The target is human UPF0696 protein C11orf68.

Target sequence: EDGFTAEHLAAEAMAADMDPWLVFDARTTPATELDAWLAKYPPSQVTRYGDPGSPNSEPVGWIAVYGQGYSPNSGDVQGLQAAWEALQTSGRPITPGTLRQLAITHHVLSGKWLMHLAPGFKLDHAWAGIARAVVEGQLQVAKVSPRAKEGGRQVICVYTDDFTDRLGVLEADSAIRAAGIKCLLTYKPDVYTYLGIYRANRWHLCPTLYESRFQLGGSARGSRVLDRANNVELT

Starting minibinder: TEDEVRKLFEKLIKMFERAMKRVEELLKKAEEAAKNGDTETAEKYLEEAKYLALKARLIIYILKELAEETGNEEFKRMAEEAKRIIEEAEKRLKEVEEKVKEARS

Predicted structure:
């Protein structure tokens, strides 16, 4: 029965992707309006499907902030998907190196740092810090899930342009920590998302490339980052 | 159970159908905006249509996984039909994209 859990989670994620989003777009909206917007739509109070007493009456899939420098570029996703289909029928082994090369070849290089927090002040405060970092230019794009049910954890995603650019990924981690975020972060390239590859998959691929753990009184970055593929500390 | 998988499969089919309907609406709006010289609006509609088509193709990957895991031939046929539908929509998307580019020049 639970053998289809990944498919259920993927279906819910796609439903959220396809439902309306609440977006603060710094490319078209003055930065001075951000605090009012954050106060109107705290993620712990925006409900997935709307209900009385929430700030929204319509479904909300995601709450997002786009920075002034955000330039959407998904790359050659159609070519990526076609190559992936061909690879699966070729009989050749599918490895993390295979996925990395597909992403490079088709220029599908974005990825994201993820954090999971329970609804409440901690989540809303973390989101506000991230949103300010995006509008101020330290980060480019972030989104947070709305509240789906009481007590369920919500996710904040902070995007980066190129998962193969280790310094860029680490700079985003540092900006997240500078916003006061102390929880565990995990990093996942978007190539896995565009191919429908979840953590429970038949190829035993691990979509998580990096983990970041806050380090009290530690490095200038404020975190300790582990490369999951090679079991090597980067910091 | 078989009933739970069928319900999930039916939910995904409905999501796919809704996405494809929205893609067609966006493509019509993109063509209309381009015809009126508003290429910025046309490009916005076109980008939204591309995003939804990408998500619709991900739905097909899940449908195929469900069909394979269950061995259900009806699910397999429905997943193949959905694939045909998305391929035709992607072709139309490229045609509309060319019209928008021509209107820009």
């Amino acid at each position: 029965e639970d053998g289809f859990t990944a498919e259920h989670l993927a279906a819910e994620a796609m439903a959220a992707d396809m439902d309306p989003w609440l977006v603060f777009d710094a490319r078209t909206t003055p930065a001075t309006e951000l605090d009012a917007w954050l106060a109107k739509y705290p993620p712990s109070q925006v409900t997935r499907y709307g209900d009385p007493g929430s700030p929204n009456s319509e479904p909300v899939g995601w709450i997002a902030v786009y920075g002034q420098g955000y330039s959407p570029n998904s790359g050659d996703v159609q070519g990526l998907q076609a190559a992936w289909e061909a690879l699966q029928t070729s009989g050749r082994p599918i490895t993390p190196g295979t996925l990395r090369q597909l992403a490079i070849t088709h220029h599908v290089l974005s990825g994201k740092w993820l954090m999971h927090l329970a609804p409440g002040f901690k989540l809303d405060h973390a989101w506000a810090g991230i949103a300010r970092a995006v509008v101020e230019g330290q980060l480019q794009v972030a989104k947070v899930s709305p509240r789906a049910k009481e007590g369920g954890r919500q996710v904040i995603c902070v995007y980066t342009d190129d998962f193969t650019d280790r310094l860029g990924v680490l700079e985003a981690d540092s900006a997240i920590r500078a916003a006061g975020i102390k929880c565990l972060l995990t990093y996942k390239p978007d190539v896995y998302t565009y191919l429908g590859i979840y953590r429970a998959n038949r190829w035993h691929l691990c979509p998580t490339l990096y983990e970041s753990r806050f380090q009290l009184g530690g490095s200038a970055r404020g975190s300790r980052v582990l490369d999951r593929a090679n079991n090597v500390e980067l910091t | 159970t078989e009933d739970e998988v069928r319900k999930l499969f039916e939910k995904l089919i409905k999501m796919f159908e809704r996405a494809m309907k929205r893609v067609e609406e966006l493509l019509k709006k993109a063509e209309e905006a381009a015809k009126n010289g508003d290429t910025e609006t046309a490009e916005k509609y076109l980008e939204e249509a591309k995003y939804l088509a990408l998500k619709a193709r991900l739905i097909i990957y899940i449908l195929k996984e469900l069909a394979e895991e269950t061995g259900n031939e009806e699910f397999k046929r429905m997943a193949e039909e959905a694939k045909r539908i998305i391929e035709e929509a992607e072709k139309r998307l490229k045609e509309v994209e060319e019209k928008v580019k021509e209107a820009r020049s």

The structures and binding effects described here are plausible, but all were computed rather than measured.

## Variant 1

Met15→Leu and Ile62→Phe together left the modelled interface about as it was. On binder helix 1, Leu15 kept the target's Ala15 and traded its Met14 for Ala11 and Met18. On helix 2, the larger Phe62 also left the target's Met14, reaching Ala6, Gly196 and Tyr198. Gains and losses may have cancelled, and the starting design remained the parent sequence.

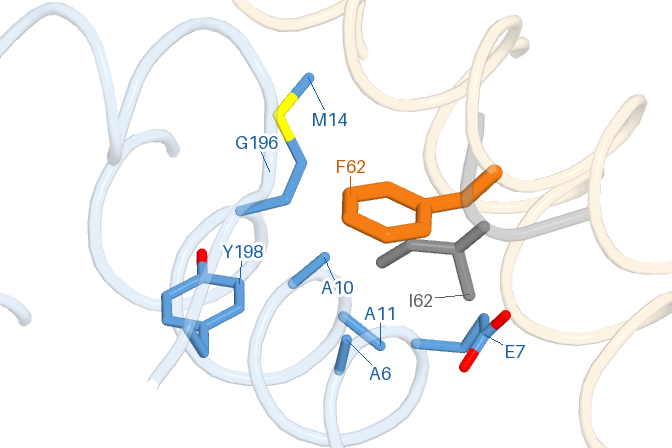
Ile62→Phe, with the old side chain gray, the new one orange, and target residues including Glu7, Met14 and Tyr198 blue. These views use one predicted model apiece and draw its polar contacts as dashes; the text follows the consensus of the predictions, so the two can differ.

## Variant 2

With Glu65→Leu on helix 2, the modelled interface deteriorated. Glutamate had formed a salt bridge with the target's Arg202, whereas leucine rested against its Glu7. Binder Glu69 took over the bridge, but binder Tyr51 and Tyr61 lost hydrogen bonds, which may explain the cost.

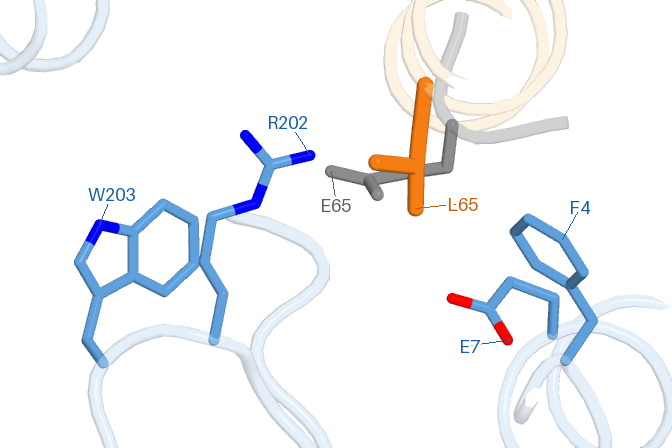
Glu65→Leu beside target Phe4, Glu7 and Arg202.

## Variant 3

Combining Met15→Leu with Glu65→Leu improved the modelled interface slightly, and this became the parent sequence. Leu15 lay against the target's Ala11, Ala15 and Met18, a nonpolar patch suited to an aliphatic side chain. Leu65 again exchanged the bridge to target Arg202 for contact with Glu7. Since that edit alone had hurt, Leu15 appears responsible for the gain in this background.

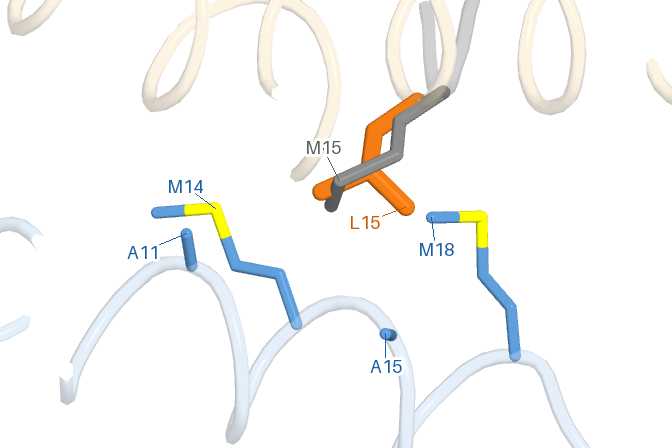
Met15→Leu among target Ala11, Met14, Ala15 and Met18.

## Variant 4

A slight deterioration of the modelled interface followed Lys50→Leu and Leu65→Glu. Lys50, on helix 2, had no lasting partner, and leucine only grazed the target's Gln78. Glu65 recovered its bridge to target Arg202, so restoring that charge pair did not guarantee a benefit.

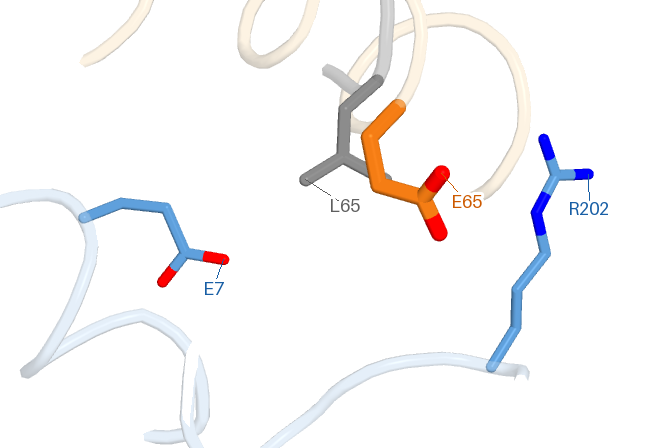
Leu65→Glu with target Glu7 and Arg202.

## Variant 5

Tyr51→Met with Leu65→Glu improved the modelled interface, and both were carried forward. Tyr51 had only brushed the target's Asp17, while the flexible methionine settled against its Ser74, Val77 and Tyr194. Binder Glu47 also gained a hydrogen bond to that serine. Glu65 held no steady contact, making the largely hydrophobic packing at position 51 the likelier explanation, though it was not isolated.

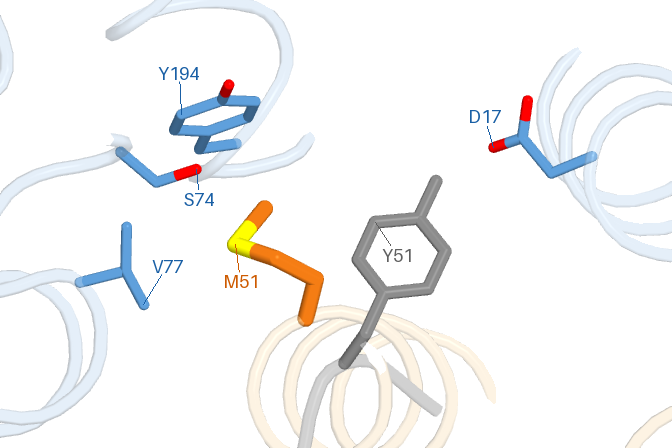
Tyr51→Met near target Asp17, Ser74, Val77 and Tyr194.

## Variant 6

The modelled interface deteriorated under Met51→Tyr and Tyr61→Leu. Position 51 gave up methionine's packing for marginal contact with the target's Asp17 and Trp21. Further along helix 2, Leu61 touched target Gln81 and Leu195 but had no hydroxyl to keep the hydrogen bond to Glu85. Either loss could have mattered.

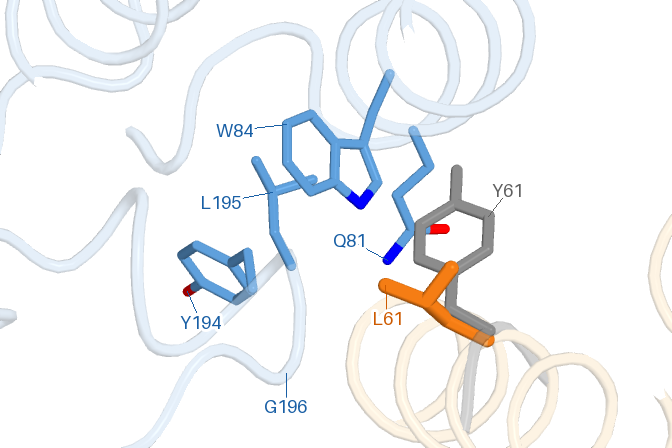
Tyr61→Leu near target Gln81, Trp84 and Leu195, with the old binder overlaid on the new pose.

## Variant 7

After four helix 2 edits, Leu52→Phe, Lys55→Asn, Leu58→Tyr and Glu69→Leu, the modelled interface probably deteriorated. Asn55 lost lysine's salt bridge to the target's Asp17, although Tyr58 hydrogen-bonded to that aspartate. Tyr58 also reached target Tyr194 while binder Met51 lost it, perhaps a sign of crowding. Phe52 retained target Met18, and Leu69 sat more firmly on target Phe4.

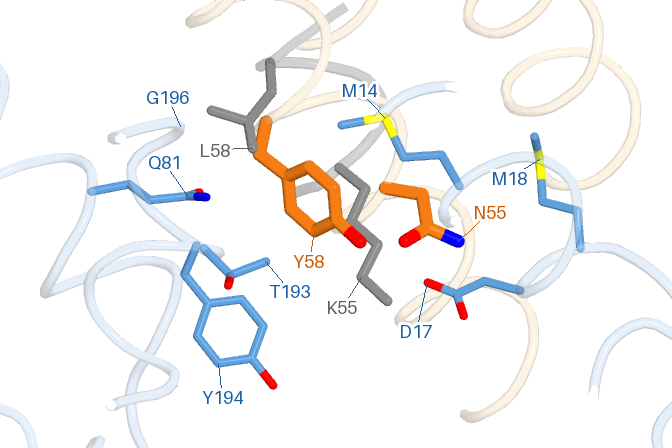
Leu58→Tyr and Lys55→Asn with target Met14, Asp17, Met18 and Tyr194.

## Variant 8

Lys11→Ala plus Met51→Tyr made the modelled interface deteriorate sharply. Alanine removed the salt bridge from helix 1 to the target's Glu12. Tyr51 hydrogen-bonded to target Asp17 but abandoned Ser74, Val77 and Tyr194. Losing a charge pair and a packing site together plausibly explains the drop, though their shares are unknown.

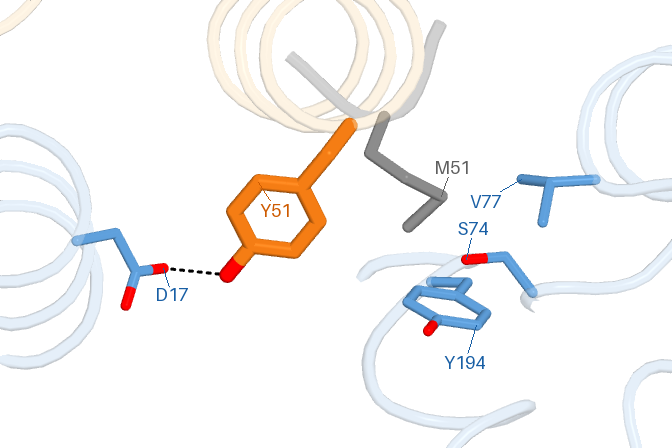
Met51→Tyr beside target Asp17, Ser74, Val77 and Tyr194.

## Variant 9

Met51→Trp alone made little difference to the modelled interface and was not kept. The indole lay against the target's Asp17 instead of Ser74, Val77 and Tyr194, while binder Tyr61 gained a hydrogen bond to the backbone of target Gln81. Methionine's packing therefore seemed replaceable.

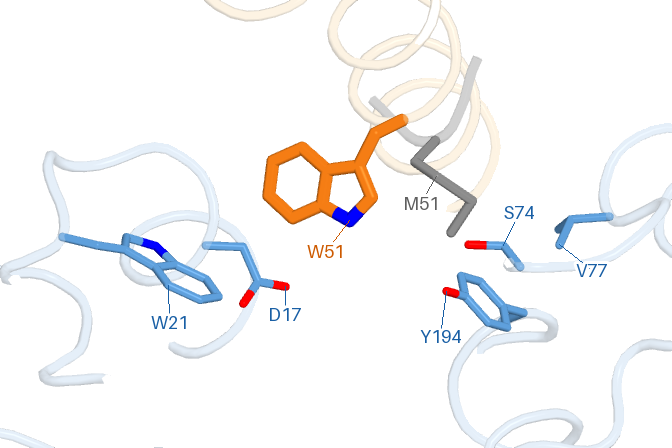
Met51→Trp with target Asp17, Trp21, Val77 and Tyr194.

## Variant 10

Met51→Tyr, Lys55→Met, Glu65→Met and Glu90→Leu jointly improved the modelled interface, giving a new parent sequence. Met55 exchanged a salt bridge with the target's Asp17 for packing against its Met14 and Met18, while Tyr51 supplied the aspartate with a hydrogen bond. Position 65, previously unengaged, met target Phe4 and Glu7, and Leu90 on helix 3 skimmed target Gln78. Covering nonpolar surface while keeping a partner for the aspartate may have helped, but no single edit can be credited.

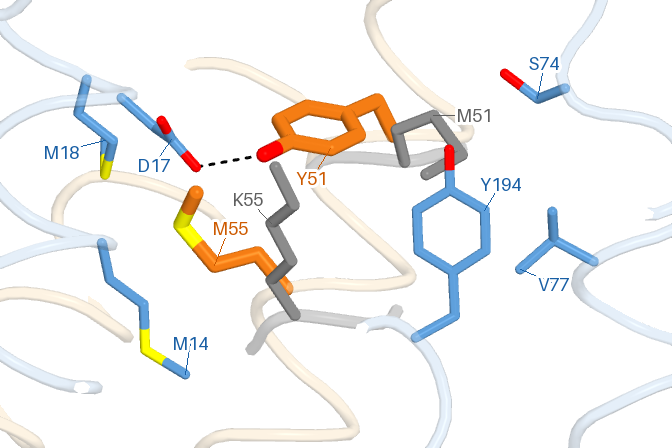
Lys55→Met and Met51→Tyr around target Met14, Asp17, Met18 and Tyr194.

## Variant 11

With Met55→Lys, Met65→Glu and Leu90→Arg, the modelled interface deteriorated. Lys55 regained the bridge to the target's Asp17 but lost its Met18. Glu65 left target Phe4 and Glu7 for a faint touch on Arg202, and Arg90 stayed as peripheral as leucine. Reduced hydrophobic contact is a reasonable explanation.

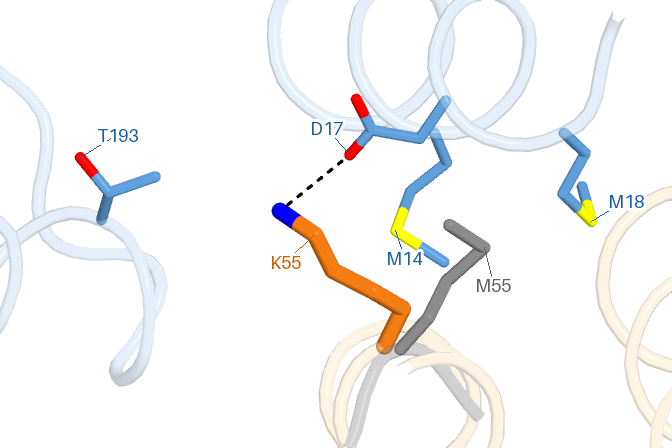
Met55→Lys near target Met14, Asp17 and Met18.

## Variant 12

On its own, Met65→Glu left the modelled interface essentially level, and the parent sequence stood. Glutamate still touched the target's Phe4, despite lying near the like charge of its Glu7. This suggests the preceding loss involved position 55, position 90 or the combination of edits.

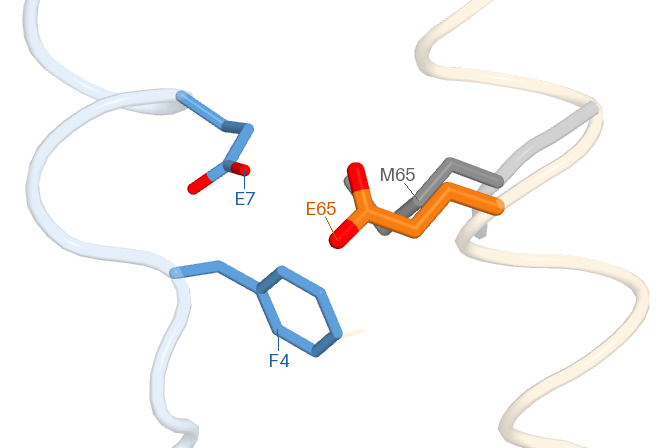
Met65→Glu beside target Phe4 and Glu7.

## Variant 13

Met55→Lys, Met65→Glu and Leu90→Met brought a large deterioration in the modelled interface. Lys55 bridged to the target's Asp17 but held neither Met14 nor Met18, and Glu65 sat near the negatively charged target Glu7. Closer packing of Met90 against target Gln78 did not compensate. In this parent sequence, nonpolar contact from position 55 appeared valuable.

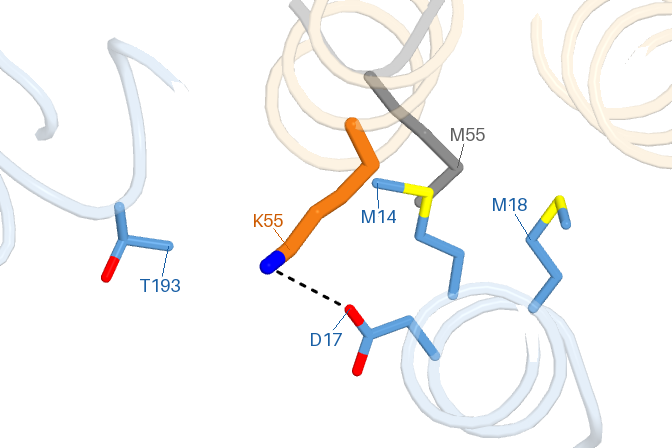
Met55→Lys with target Met14, Asp17, Met18 and Thr193.

## Variant 14

The modelled interface improved with Leu54→Ile and Leu58→Ile, and both entered the parent sequence. Ile54 kept the target's Val77, Gln81 and Tyr194, adding Gln78 and a backbone hydrogen bond with Gln81. One turn along helix 2, Ile58 kept target Met14 and traded Gly196 for Tyr194. Binder Tyr61 also engaged target Gln81. Isoleucine is the same size as leucine but branches nearer the backbone, so the pair probably offered a better-fitting shape.

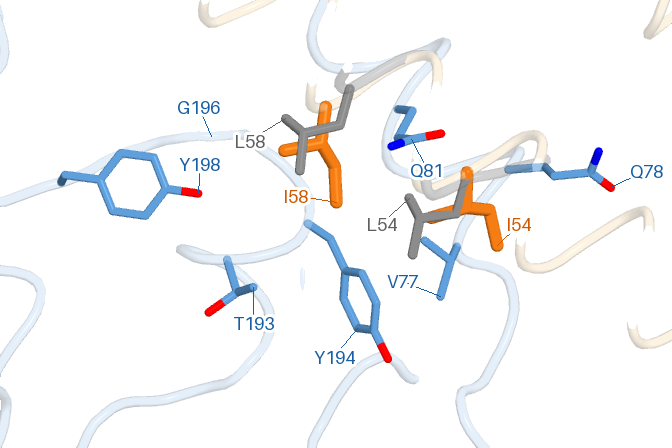
Leu54→Ile and Leu58→Ile among target Val77, Gln78, Gln81 and Tyr194.

## Variant 15

Ala19→Met and Lys64→Glu produced no clear change in the modelled interface and were dropped. Met19 on helix 1 touched the target's Met18, as alanine already had, while binder Met55 lost that contact, so the extra bulk may simply have redistributed the packing. Position 64 had no stable partner with either charge.

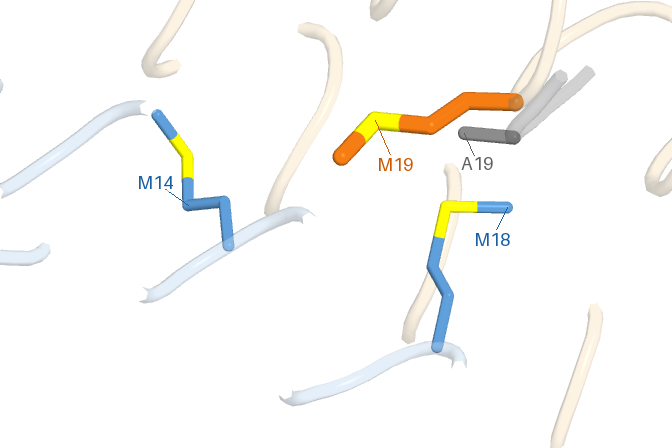
Ala19→Met next to target Met14 and Met18.

## Variant 16

The modelled interface held steady through Tyr51→Trp, Met65→Glu and Glu69→Gln, so the parent sequence was retained. Trp51 exchanged the hydrogen bond to the target's Asp17 for packing against Val77 and Tyr194. Glu65 and Gln69 both left target Phe4, forming a salt bridge to its Arg202 and a hydrogen bond to its Ala200 backbone, respectively. These looked like alternative contacts of similar overall worth.

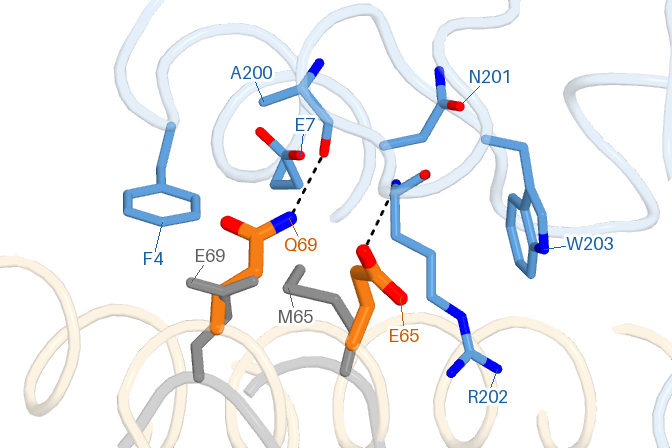
Met65→Glu and Glu69→Gln with target Phe4, Glu7, Ala200 and Arg202.

## Variant 17

Met55→Lys, Met65→Gln and Leu90→Glu scarcely altered the modelled interface and were not adopted. Lys55 lost the target's Met18 but kept Met14 and bridged to Asp17, which binder Tyr51 no longer hydrogen-bonded. Gln65 formed hydrogen bonds to target Glu7 and the Ala200 backbone, while Glu90 had no regular contact. Polar interactions may have offset the lost packing.

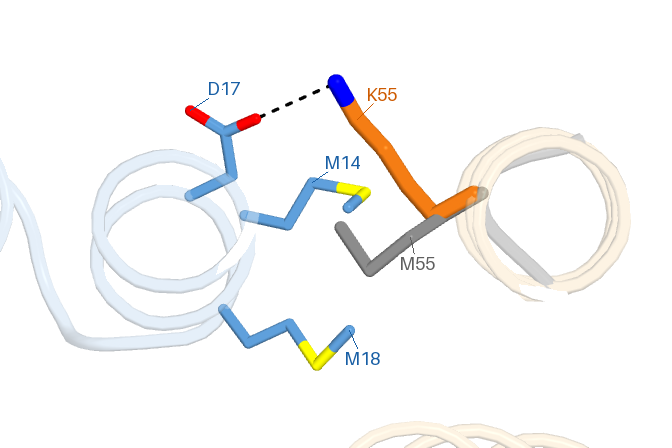
Met55→Lys beside target Met14, Asp17 and Met18.

## Variant 18

Met55→Lys, Met65→Glu and Leu90→Glu left the modelled interface about equal to that of the parent sequence, which stayed in place. Lys55 and Glu65 gave up the methionines' nonpolar partners and formed salt bridges with the target's Asp17 and Arg202, respectively. Similar edits had hurt in variants 11 and 13. The isoleucine pair may have made the binder more tolerant, but position 90 also differed, and the contacts do not settle the matter.

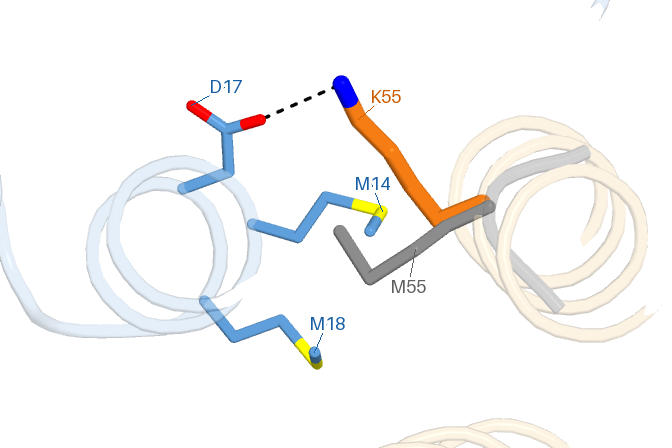
Met55→Lys shown with target Met14, Asp17 and Met18.

## The best design and what the target wants

Variant 14 was best overall, with a greatly improved modelled interface relative to the start. It carried Met15→Leu, Leu54→Ile, Lys55→Met, Leu58→Ile, Glu65→Met and Glu90→Leu.

Final sequence: TEDEVRKLFEKLIKLFERAMKRVEELLKKAEEAAKNGDTETAEKYLEEAKYLAIMARIIIYILKMLAEETGNEEFKRMAEEAKRIIEEALKRLKEVEEKVKEARS

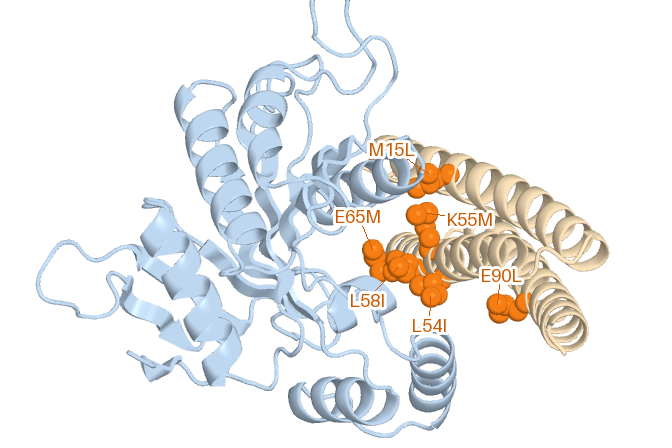
The final complex, with the target pale blue, the binder pale orange and side chains that differ from the start as orange spheres.

The predictions favor a closely fitted nonpolar face across two binder helices. On helix 1, leucines at 8, 12 and 15 covered the target's surface from Phe4 to Ala15. On helix 2, the favored core was Ile54 with Ile58, together contacting target Val77, Gln81, Tyr194 and Met14. Methionine at binder position 55, against target Met14 and Met18, appears the safer choice, although lysine was tolerated in variants carrying both isoleucines.

Around that core, the predictions favor keeping binder Lys11 paired with target Glu12, a hydrogen-bonding Tyr61 at target Glu85, and a polar partner for target Asp17 at binder position 51 or 55. Lys11→Ala and Tyr61→Leu are best avoided, although each was tested only alongside Met51→Tyr. Binder position 51 accepted methionine, tryptophan or tyrosine depending on its neighbours, and position 65 accepted methionine or polar residues, while leucine there hurt on its own. Variants with extra bulk at binder positions 19 or 62 offered no predicted gain.